# Editing a nanobody against the KH-like domain of Der

The target is the KH-like domain of Der, a GTPase involved in bacterial ribosome assembly, from Citrifermentans bemidjiense. The binder is a 120-residue nanobody.

Target sequence: KRVTTGELNRVFTQAVDENHAPLSAGRRVKFYFATQVAVKPPSFVVFTNCPEGIHFSYERYIMNRFREAFGFNGTPLKLIFRGRD

Starting nanobody: EVQLAESGGGLVEPGGSLRLSCAASGRTLGIIRMGWGRQAPGKQRELVATINIGGRKKYVDSVKGRFTISRDNAKNTVYLQMNSLKPEDTAVYYCNAKRITADLRESYSWGQGTQVTVSS

Co-folded model of the target and the binder:
């Protein structure tokens, strides 16, 4: 299943606003945008200032928000965090 | 692969305006940036304006204040509004797209180009 970039970022932004990421090594985690990069399995790249500082529990929170919003329940997802170049 | 189709080029007098359009089709999954480059005769191609999927815009100094890039998310289409055109803006204008894959490899695609000529 393919999700539009607009829908993806609306859901992503709402998820972050409702539950901000924990600080990483005392720094505020900032997210820039997300894009889908594959469909089998659905895979998403999220651009952030702190790609190695995302807690697994927060990653799972975002994945569950995507599952709920886009109908991926029971589907393996990949969420990949990358720094901005 | 990503296909990019430019339109909107033409002949215009100095001080005039043109609006370029670029529609992306084909393998559009993973596009993270679109933009415009230009190549004048005898010169190297230069990027002049870009917009990423978060909406951040960048311009080279020579076009700041005169060119505006924008995006229609619903249509995978990017526009370049070119105002106050100068003879120095004469070039073939090429649409550009940057795409990222699941293994984080980046690729770039260029369109076929549309001619813009500014002459009195």

The site lies mainly on the target's strands, where Phe33, Val37, Val45, Phe47 and Ile80 offer nonpolar surface. Around them are Arg2, Arg82, Arg84 and Asp85, with Thr5 on a helix. The nanobody reaches the site with all three CDR loops, and its residues are numbered sequentially, not by an antibody scheme.

All structures and outcomes here come from computation, not from experiment. Each mutant is made from the template, the best design up to that point, and compared with it. Every edit is in the nanobody.

## I53L/R99W/A102D

Problem: What happens when I53L in CDR2 is combined with R99W and A102D in CDR3?

Solution: The mutant is predicted to be strongly deleterious, and the starting design remains the template. There, Ile53 rests against the target's Thr5, Phe33 and Thr35, Ala102 meets the target's Val37, and Arg99 has no lasting contact. The mutant cannot be placed reliably on the target. A charge beside nonpolar Val37 could be costly, as could a bulky tryptophan in the loop, but the edits cannot be separated.

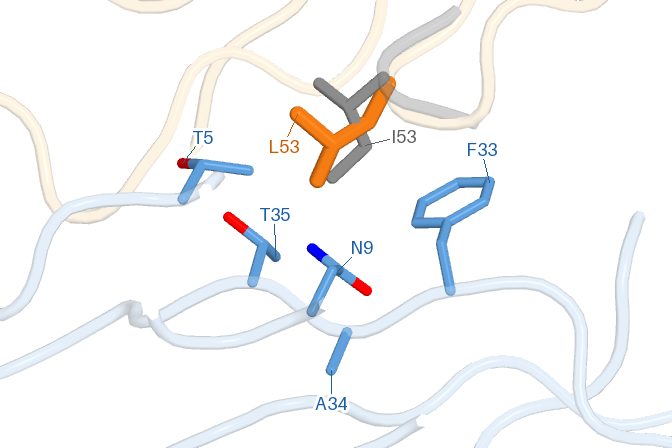
I53L overlaid on the template's pose near target Thr5, Phe33 and Thr35, with the old side chain gray, the new one orange and target residues blue. Dashes in these pictures mark polar contacts in a single prediction; some don't hold up in repeat predictions, and the text doesn't count them.

## T101R

Problem: How does the design respond to T101R, which puts a long, charged side chain in CDR3?

Solution: T101R is predicted to be beneficial and enters the template. Like the threonine, Arg101 only grazes the target's Val37, so its own contacts do not explain the gain. Its neighbours shift instead. The binder's Ile100 trades target Arg82 for Val37, while Leu104 gives up packing with Val45 and Arg82 and gains a backbone hydrogen bond to Arg82. The edit may act by reseating the loop.

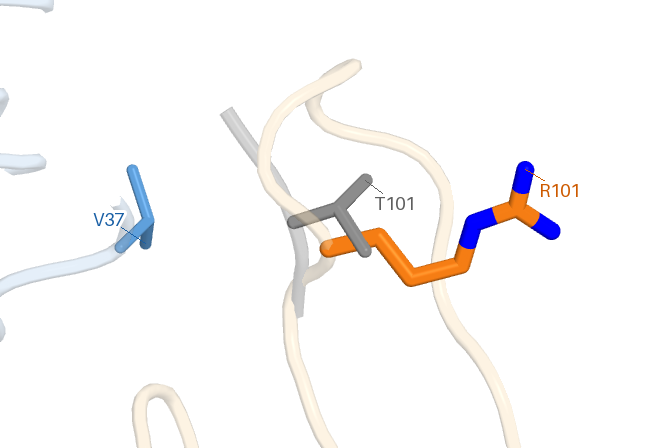
T101R beside the target's Val37.

## G30M/E106Q

Problem: What follows from pairing G30M in CDR1 with E106Q in CDR3?

Solution: A strongly deleterious effect is predicted, and neither edit is kept. In the template, Gly30 forms a backbone-to-backbone hydrogen bond with the target's Gln36, and Glu106 only brushes the target's Arg82. The mutant has no trustworthy bound model. A methionine may crowd the close approach of the two backbones, though the lost charge at 106 could also contribute.

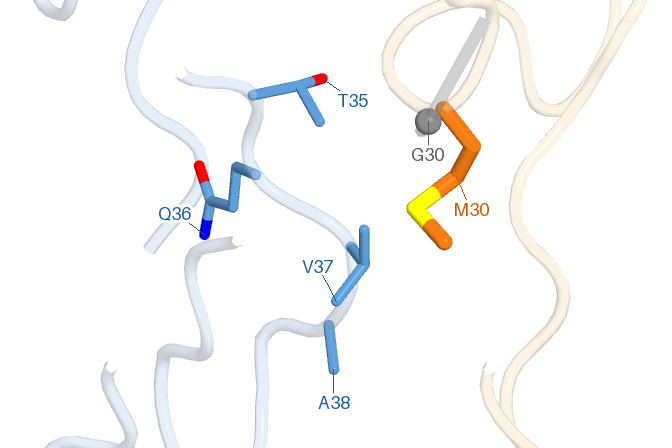
G30M overlaid on the template's pose near target Thr35, Gln36, Val37 and Ala38.

## N52D/I53L/G54D

Problem: How does CDR2 fare with three consecutive edits, N52D/I53L/G54D?

Solution: Together they are predicted to be beneficial, and all three are carried forward. Asn52 and Gly54 make only glancing contact with the target's Phe33. Both new aspartates form salt bridges with the target's Arg84, and Asp54 also lies against Phe33. Leu53 keeps the isoleucine's contacts with Thr5 and Phe33, and the binder's Arg56 now settles against Arg84.

Charge pairing is the likeliest explanation, although no edit is isolated. Leu53 is evidently tolerable here, which suggests that the first mutant's trouble lies in CDR3.

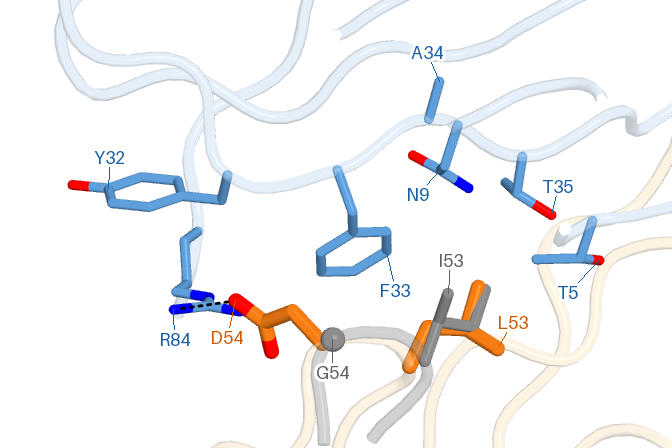
I53L and G54D with target residues including Thr5, Phe33 and Arg84.

## I100Y

Problem: What does an aromatic ring do at CDR3 position 100, through I100Y?

Solution: The prediction is that I100Y is deleterious, so isoleucine stays. Ile100 leans on the target's Val37, whereas Tyr100 reaches Phe47 and Arg82 instead. The backbone hydrogen bond from the binder's Leu104 to Arg82 disappears. The larger ring seems to gain its contacts at the expense of the loop's fit.

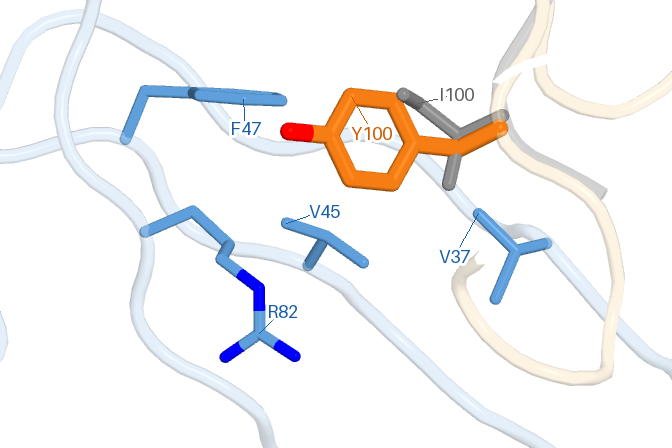
I100Y among target Val37, Val45, Phe47 and Arg82.

## L53Q/L104F

Problem: What is the effect of L53Q in CDR2 together with L104F in CDR3?

Solution: This pair is predicted to be beneficial, and the mutant becomes the template. Gln53 retains the leucine's contacts with target Thr5 and Phe33 and adds hydrogen bonds to Thr35 and the backbone of Ala34. Its amide can satisfy polar groups that leucine cannot.

Leu104 has only the target's Ile80 as a packing partner, but Phe104 spreads across Val37, Ser43, Val45, Lys78 and Ile80 while keeping the backbone bond to Arg82. A broad ring plausibly suits this largely nonpolar patch. Either edit, or both, could account for the gain.

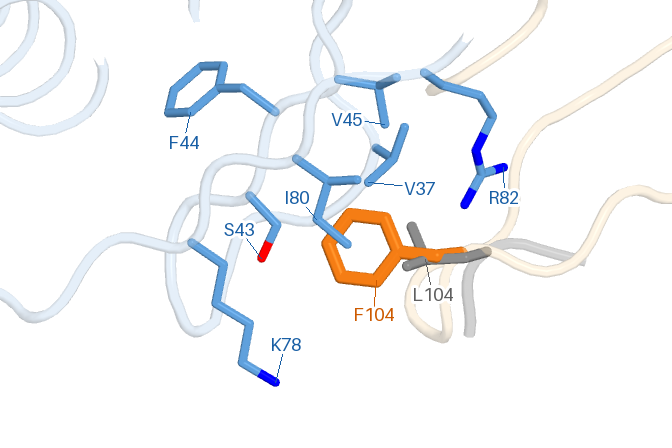
L104F with target residues including Val37, Ser43, Val45, Lys78 and Ile80.

## R56G/I100M

Problem: What comes of R56G in CDR2 combined with I100M in CDR3?

Solution: The combination is predicted to be strongly deleterious and is dropped. Arg56 lies against the target's Arg84 despite their like charges, and glycine removes both the possible repulsion and the contact. Met100 keeps target Val37 and adds Phe47.

Elsewhere, the binder loses the hydrogen bonds from Thr28 to Arg2 and from Gln53 to Ala34, along with the Phe104 contact with Ser43. Losses in all three loops suggest a general loosening, which cannot be assigned to one edit.

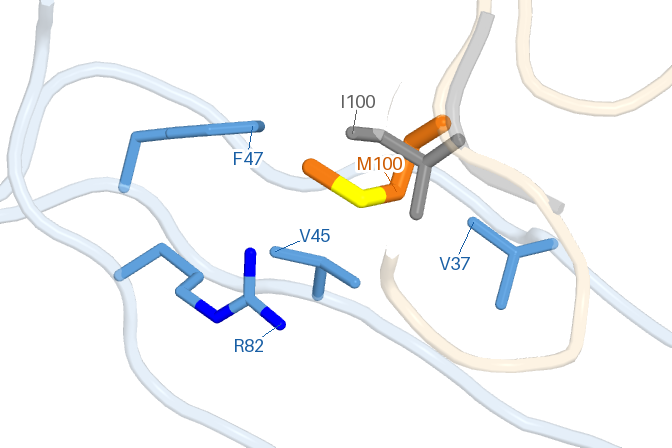
I100M near target Val37, Val45, Phe47 and Arg82.

## I32A/D52L

Problem: How do I32A in CDR1 and D52L in CDR2 affect the design?

Solution: They are predicted to be strongly deleterious, leaving the template unchanged. Ile32 covers the target's Phe33, Thr35 and Phe47, of which alanine reaches only Phe47. Leu52 touches Phe33 and Arg84 but cannot form the aspartate's salt bridge. The binder's Asp54 loses its bridge to Arg84 too, and Thr28 its bond to Arg2. Reduced nonpolar cover and lost charge pairing may both matter.

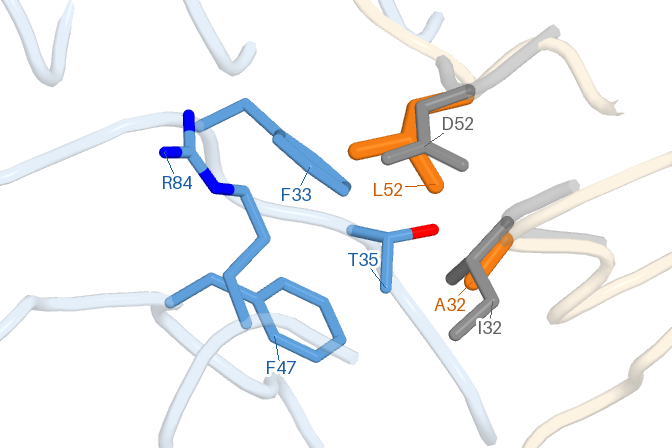
I32A and D52L with target Phe33, Thr35, Phe47 and Arg84.

## D54F

Problem: What happens when D54F exchanges a CDR2 acid for an aromatic residue?

Solution: On its own, D54F is predicted to be strongly deleterious, and Asp54 is retained. The ring contacts the target's Tyr32, Phe33 and Arg84, but the salt bridge to Arg84 is gone. CDR1 is disturbed as well: Thr28 and Gly30 lose their hydrogen bonds to target Arg2 and Gln36, and Ile32 leaves Phe33. The position appears to favor a small acid over bulk that may unseat the neighbouring loop.

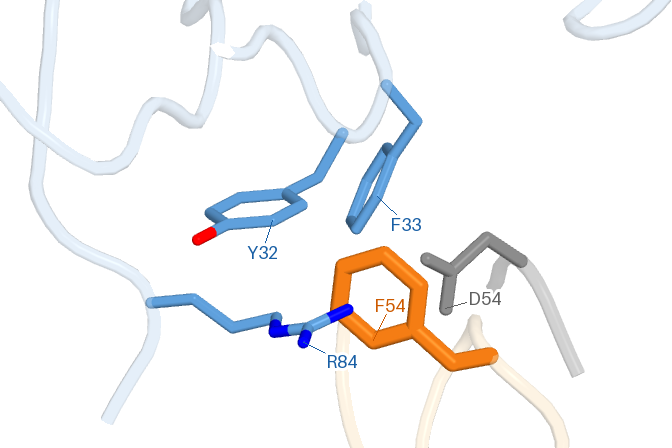
D54F beside target Tyr32, Phe33 and Arg84.

## K58Y

Problem: How does K58Y, at the far end of CDR2, change the outcome?

Solution: A deleterious effect is predicted, so the template keeps Lys58. The lysine donates a hydrogen bond to the backbone of the target's Asp85, while tyrosine finds no stable partner. The bond from the binder's Thr28 to target Arg2 also lapses. A flexible amine probably reaches this backbone more easily than a rigid ring does.

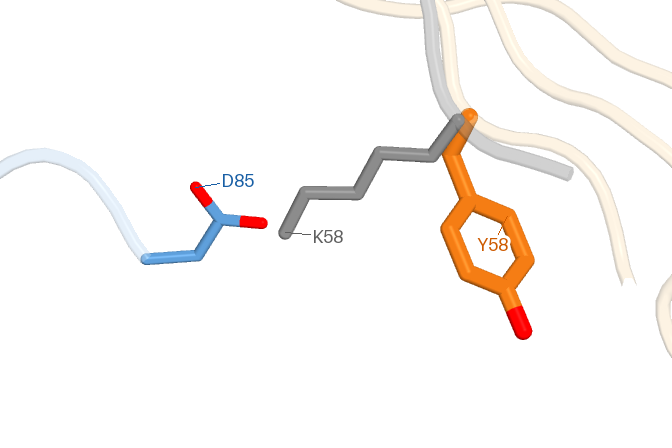
K58Y near the target's Asp85.

## G30H

Problem: What does the single CDR1 edit G30H do?

Solution: G30H is predicted to be strongly deleterious and is discarded. Gly30 hydrogen-bonds through its backbone to that of the target's Gln36, and with histidine no dependable complex emerges. This echoes the mutant containing G30M, now without a second edit. The position probably needs glycine's small size or its backbone flexibility.

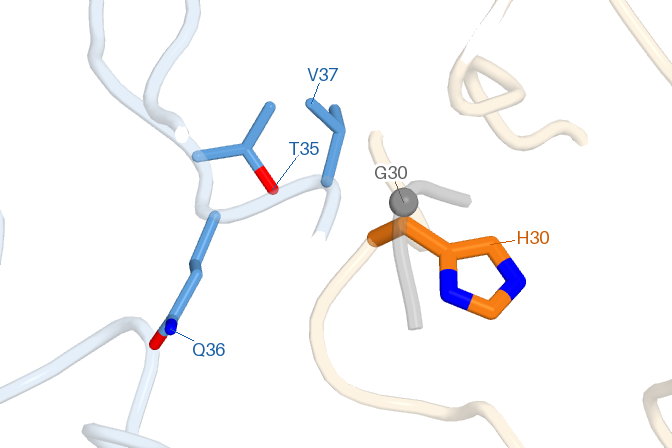
G30H with target Thr35, Gln36 and Val37.

## F104K

Problem: What results from F104K, which places a positive charge in CDR3?

Solution: The edit is predicted to be strongly deleterious, and Phe104 stays. The ring covers the patch around target Val37, Val45 and Ile80, while the lysine mutant's placement is too uncertain to read contacts from. Lysine would probably cover that surface poorly and bring a like charge near the target's Lys78 and Arg82.

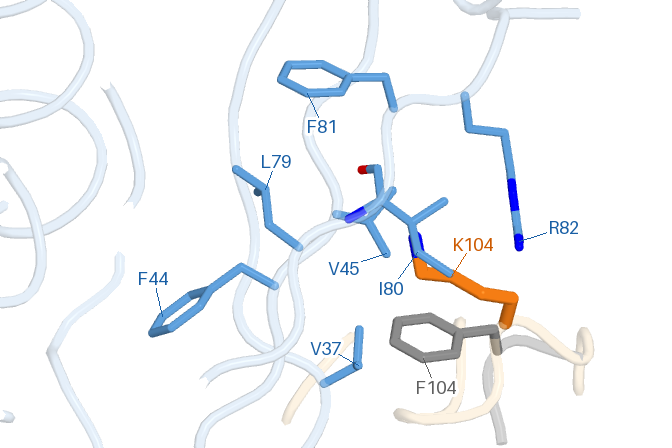
F104K overlaid on the template's pose near target Val37, Val45, Ile80 and Arg82.

## Q53I/A102V/F104T

Problem: How do three β-branched residues fare, introduced by Q53I in CDR2 and A102V/F104T in CDR3?

Solution: The set is predicted to be strongly deleterious, and none of it is adopted. Ile53 still meets target Thr5 and Phe33 but cannot make the glutamine's hydrogen bonds. Thr104 touches only Arg82, giving up the ring's whole patch and the backbone bond.

Val102 sits more firmly against the target's Val37 than alanine does, the binder's Ile100 moves from Val37 to Phe47 and Arg82, and Glu106 also meets Arg82. These new contacts apparently cannot offset the losses at 53 and 104.

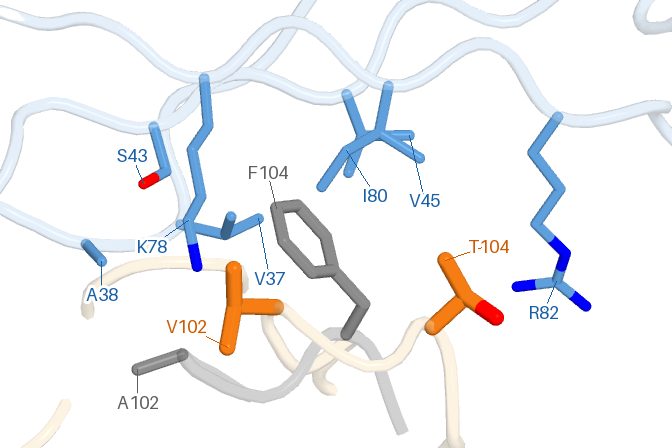
F104T and A102V with target residues including Val37, Val45, Ile80 and Arg82.

## I31F

Problem: What is the effect of enlarging a CDR1 side chain with I31F?

Solution: The predicted effect is strongly deleterious, so Ile31 remains. It only skims the target's Thr35, yet the phenylalanine mutant yields no reliable binding mode. Target contacts do not explain this. One possibility is that Ile31 helps shape the loop that presents Gly30 and Ile32.

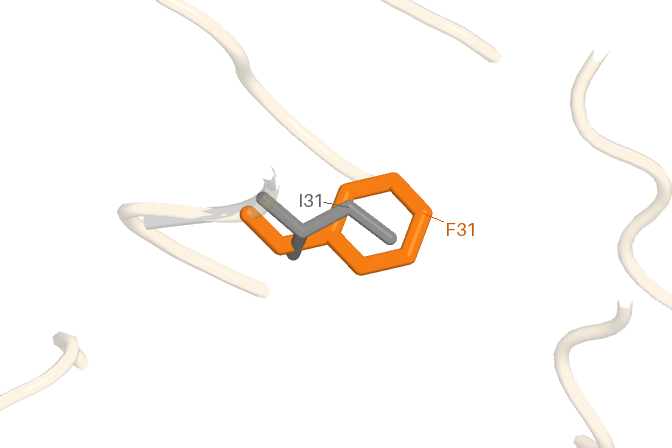
I31F overlaid on the template's pose, with no target residue close enough to be drawn.

## T28D/I100N

Problem: What follows from two polar edits, T28D in CDR1 and I100N in CDR3?

Solution: Jointly they are predicted to be strongly deleterious, and both are set aside. In the template, Thr28 hydrogen-bonds to the target's Arg2 and Ile100 rests on the target's Val37. An aspartate might in principle pair with Arg2, but the mutant gives no credible complex in which to check. Asparagine may suit the nonpolar surface poorly, though either edit could be responsible.

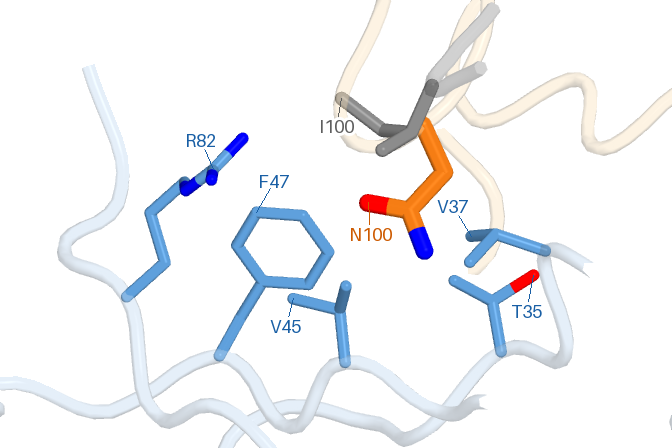
I100N overlaid on the template's pose near target Val37, Val45 and Phe47.

## D52S/I100Y

Problem: How does I100Y behave in the present template when joined by D52S in CDR2?

Solution: This mutant is predicted to be deleterious, and the template stands. Ser52 loses the salt bridge to the target's Arg84 and gains nothing in return. Tyr100 keeps target Val37 and adds Val45, Phe47 and Arg82, but the binder's Ile32 loses Phe33. As with I100Y alone, the backbone bond from position 104 to Arg82 breaks. Tyrosine may again be displacing the loop, although D52S could share the cost.

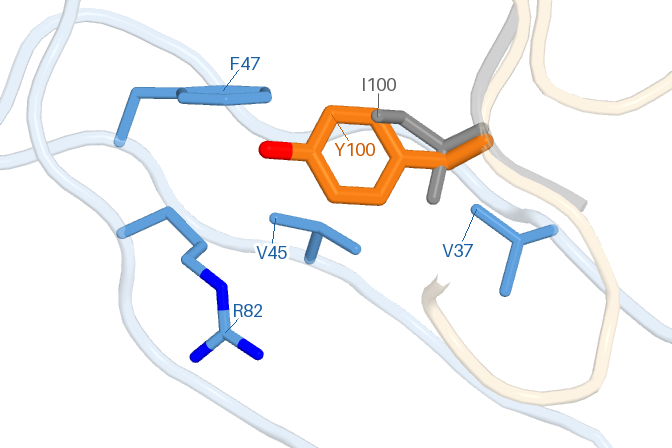
I100Y with target Val37, Val45, Phe47 and Arg82.

## The resulting design

The best design overall carries N52D/I53Q/G54D/T101R/L104F. Its modelled interface is confident, and it is predicted to bind far better than the starting nanobody.

Final sequence: EVQLAESGGGLVEPGGSLRLSCAASGRTLGIIRMGWGRQAPGKQRELVATIDQDGRKKYVDSVKGRFTISRDNAKNTVYLQMNSLKPEDTAVYYCNAKRIRADFRESYSWGQGTQVTVSS

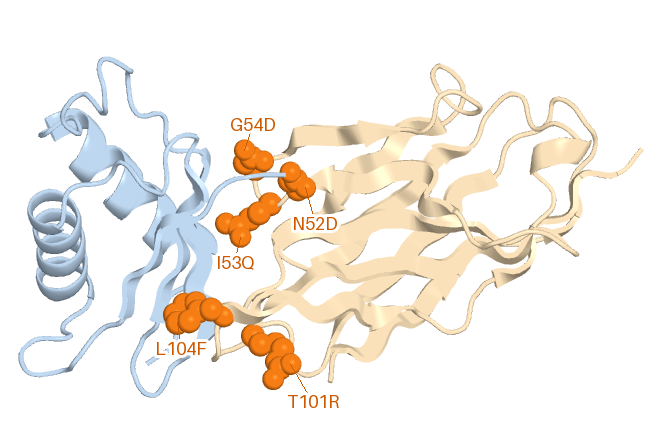
The whole final complex, with the target pale blue, the binder pale orange and the side chains that differ from the start as orange spheres.

## What this target wants from a binder

In CDR1, the predictions favor glycine at 30, where the backbone pairs with the target's Gln36, and isoleucine at 31. The flanking contacts also appear worth keeping: Thr28 with target Arg2, Leu29 along Gln36 to Ala38, and Ile32 over Phe33, Thr35 and Phe47.

In CDR2, they favor small acids at 52 and 54 for the target's Arg84, with glutamine between them to hydrogen-bond to Ala34 and Thr35. Lys58 reaches the backbone of the target's Asp85, which also forms a salt bridge with Lys98 of CDR3.

In CDR3, they favor phenylalanine at 104 over the target's Val37, Val45 and Ile80, with its backbone bonded to Arg82. Isoleucine is preferred at 100, and arginine at 101 seems to help indirectly.

The predictions weigh against aromatic bulk at 30, 31, 54, 58 and 100, against lysine at 104, and against giving up the salt bridges to Arg84. Extra contacts from a larger side chain tend not to pay when they cost existing hydrogen bonds or charge pairs.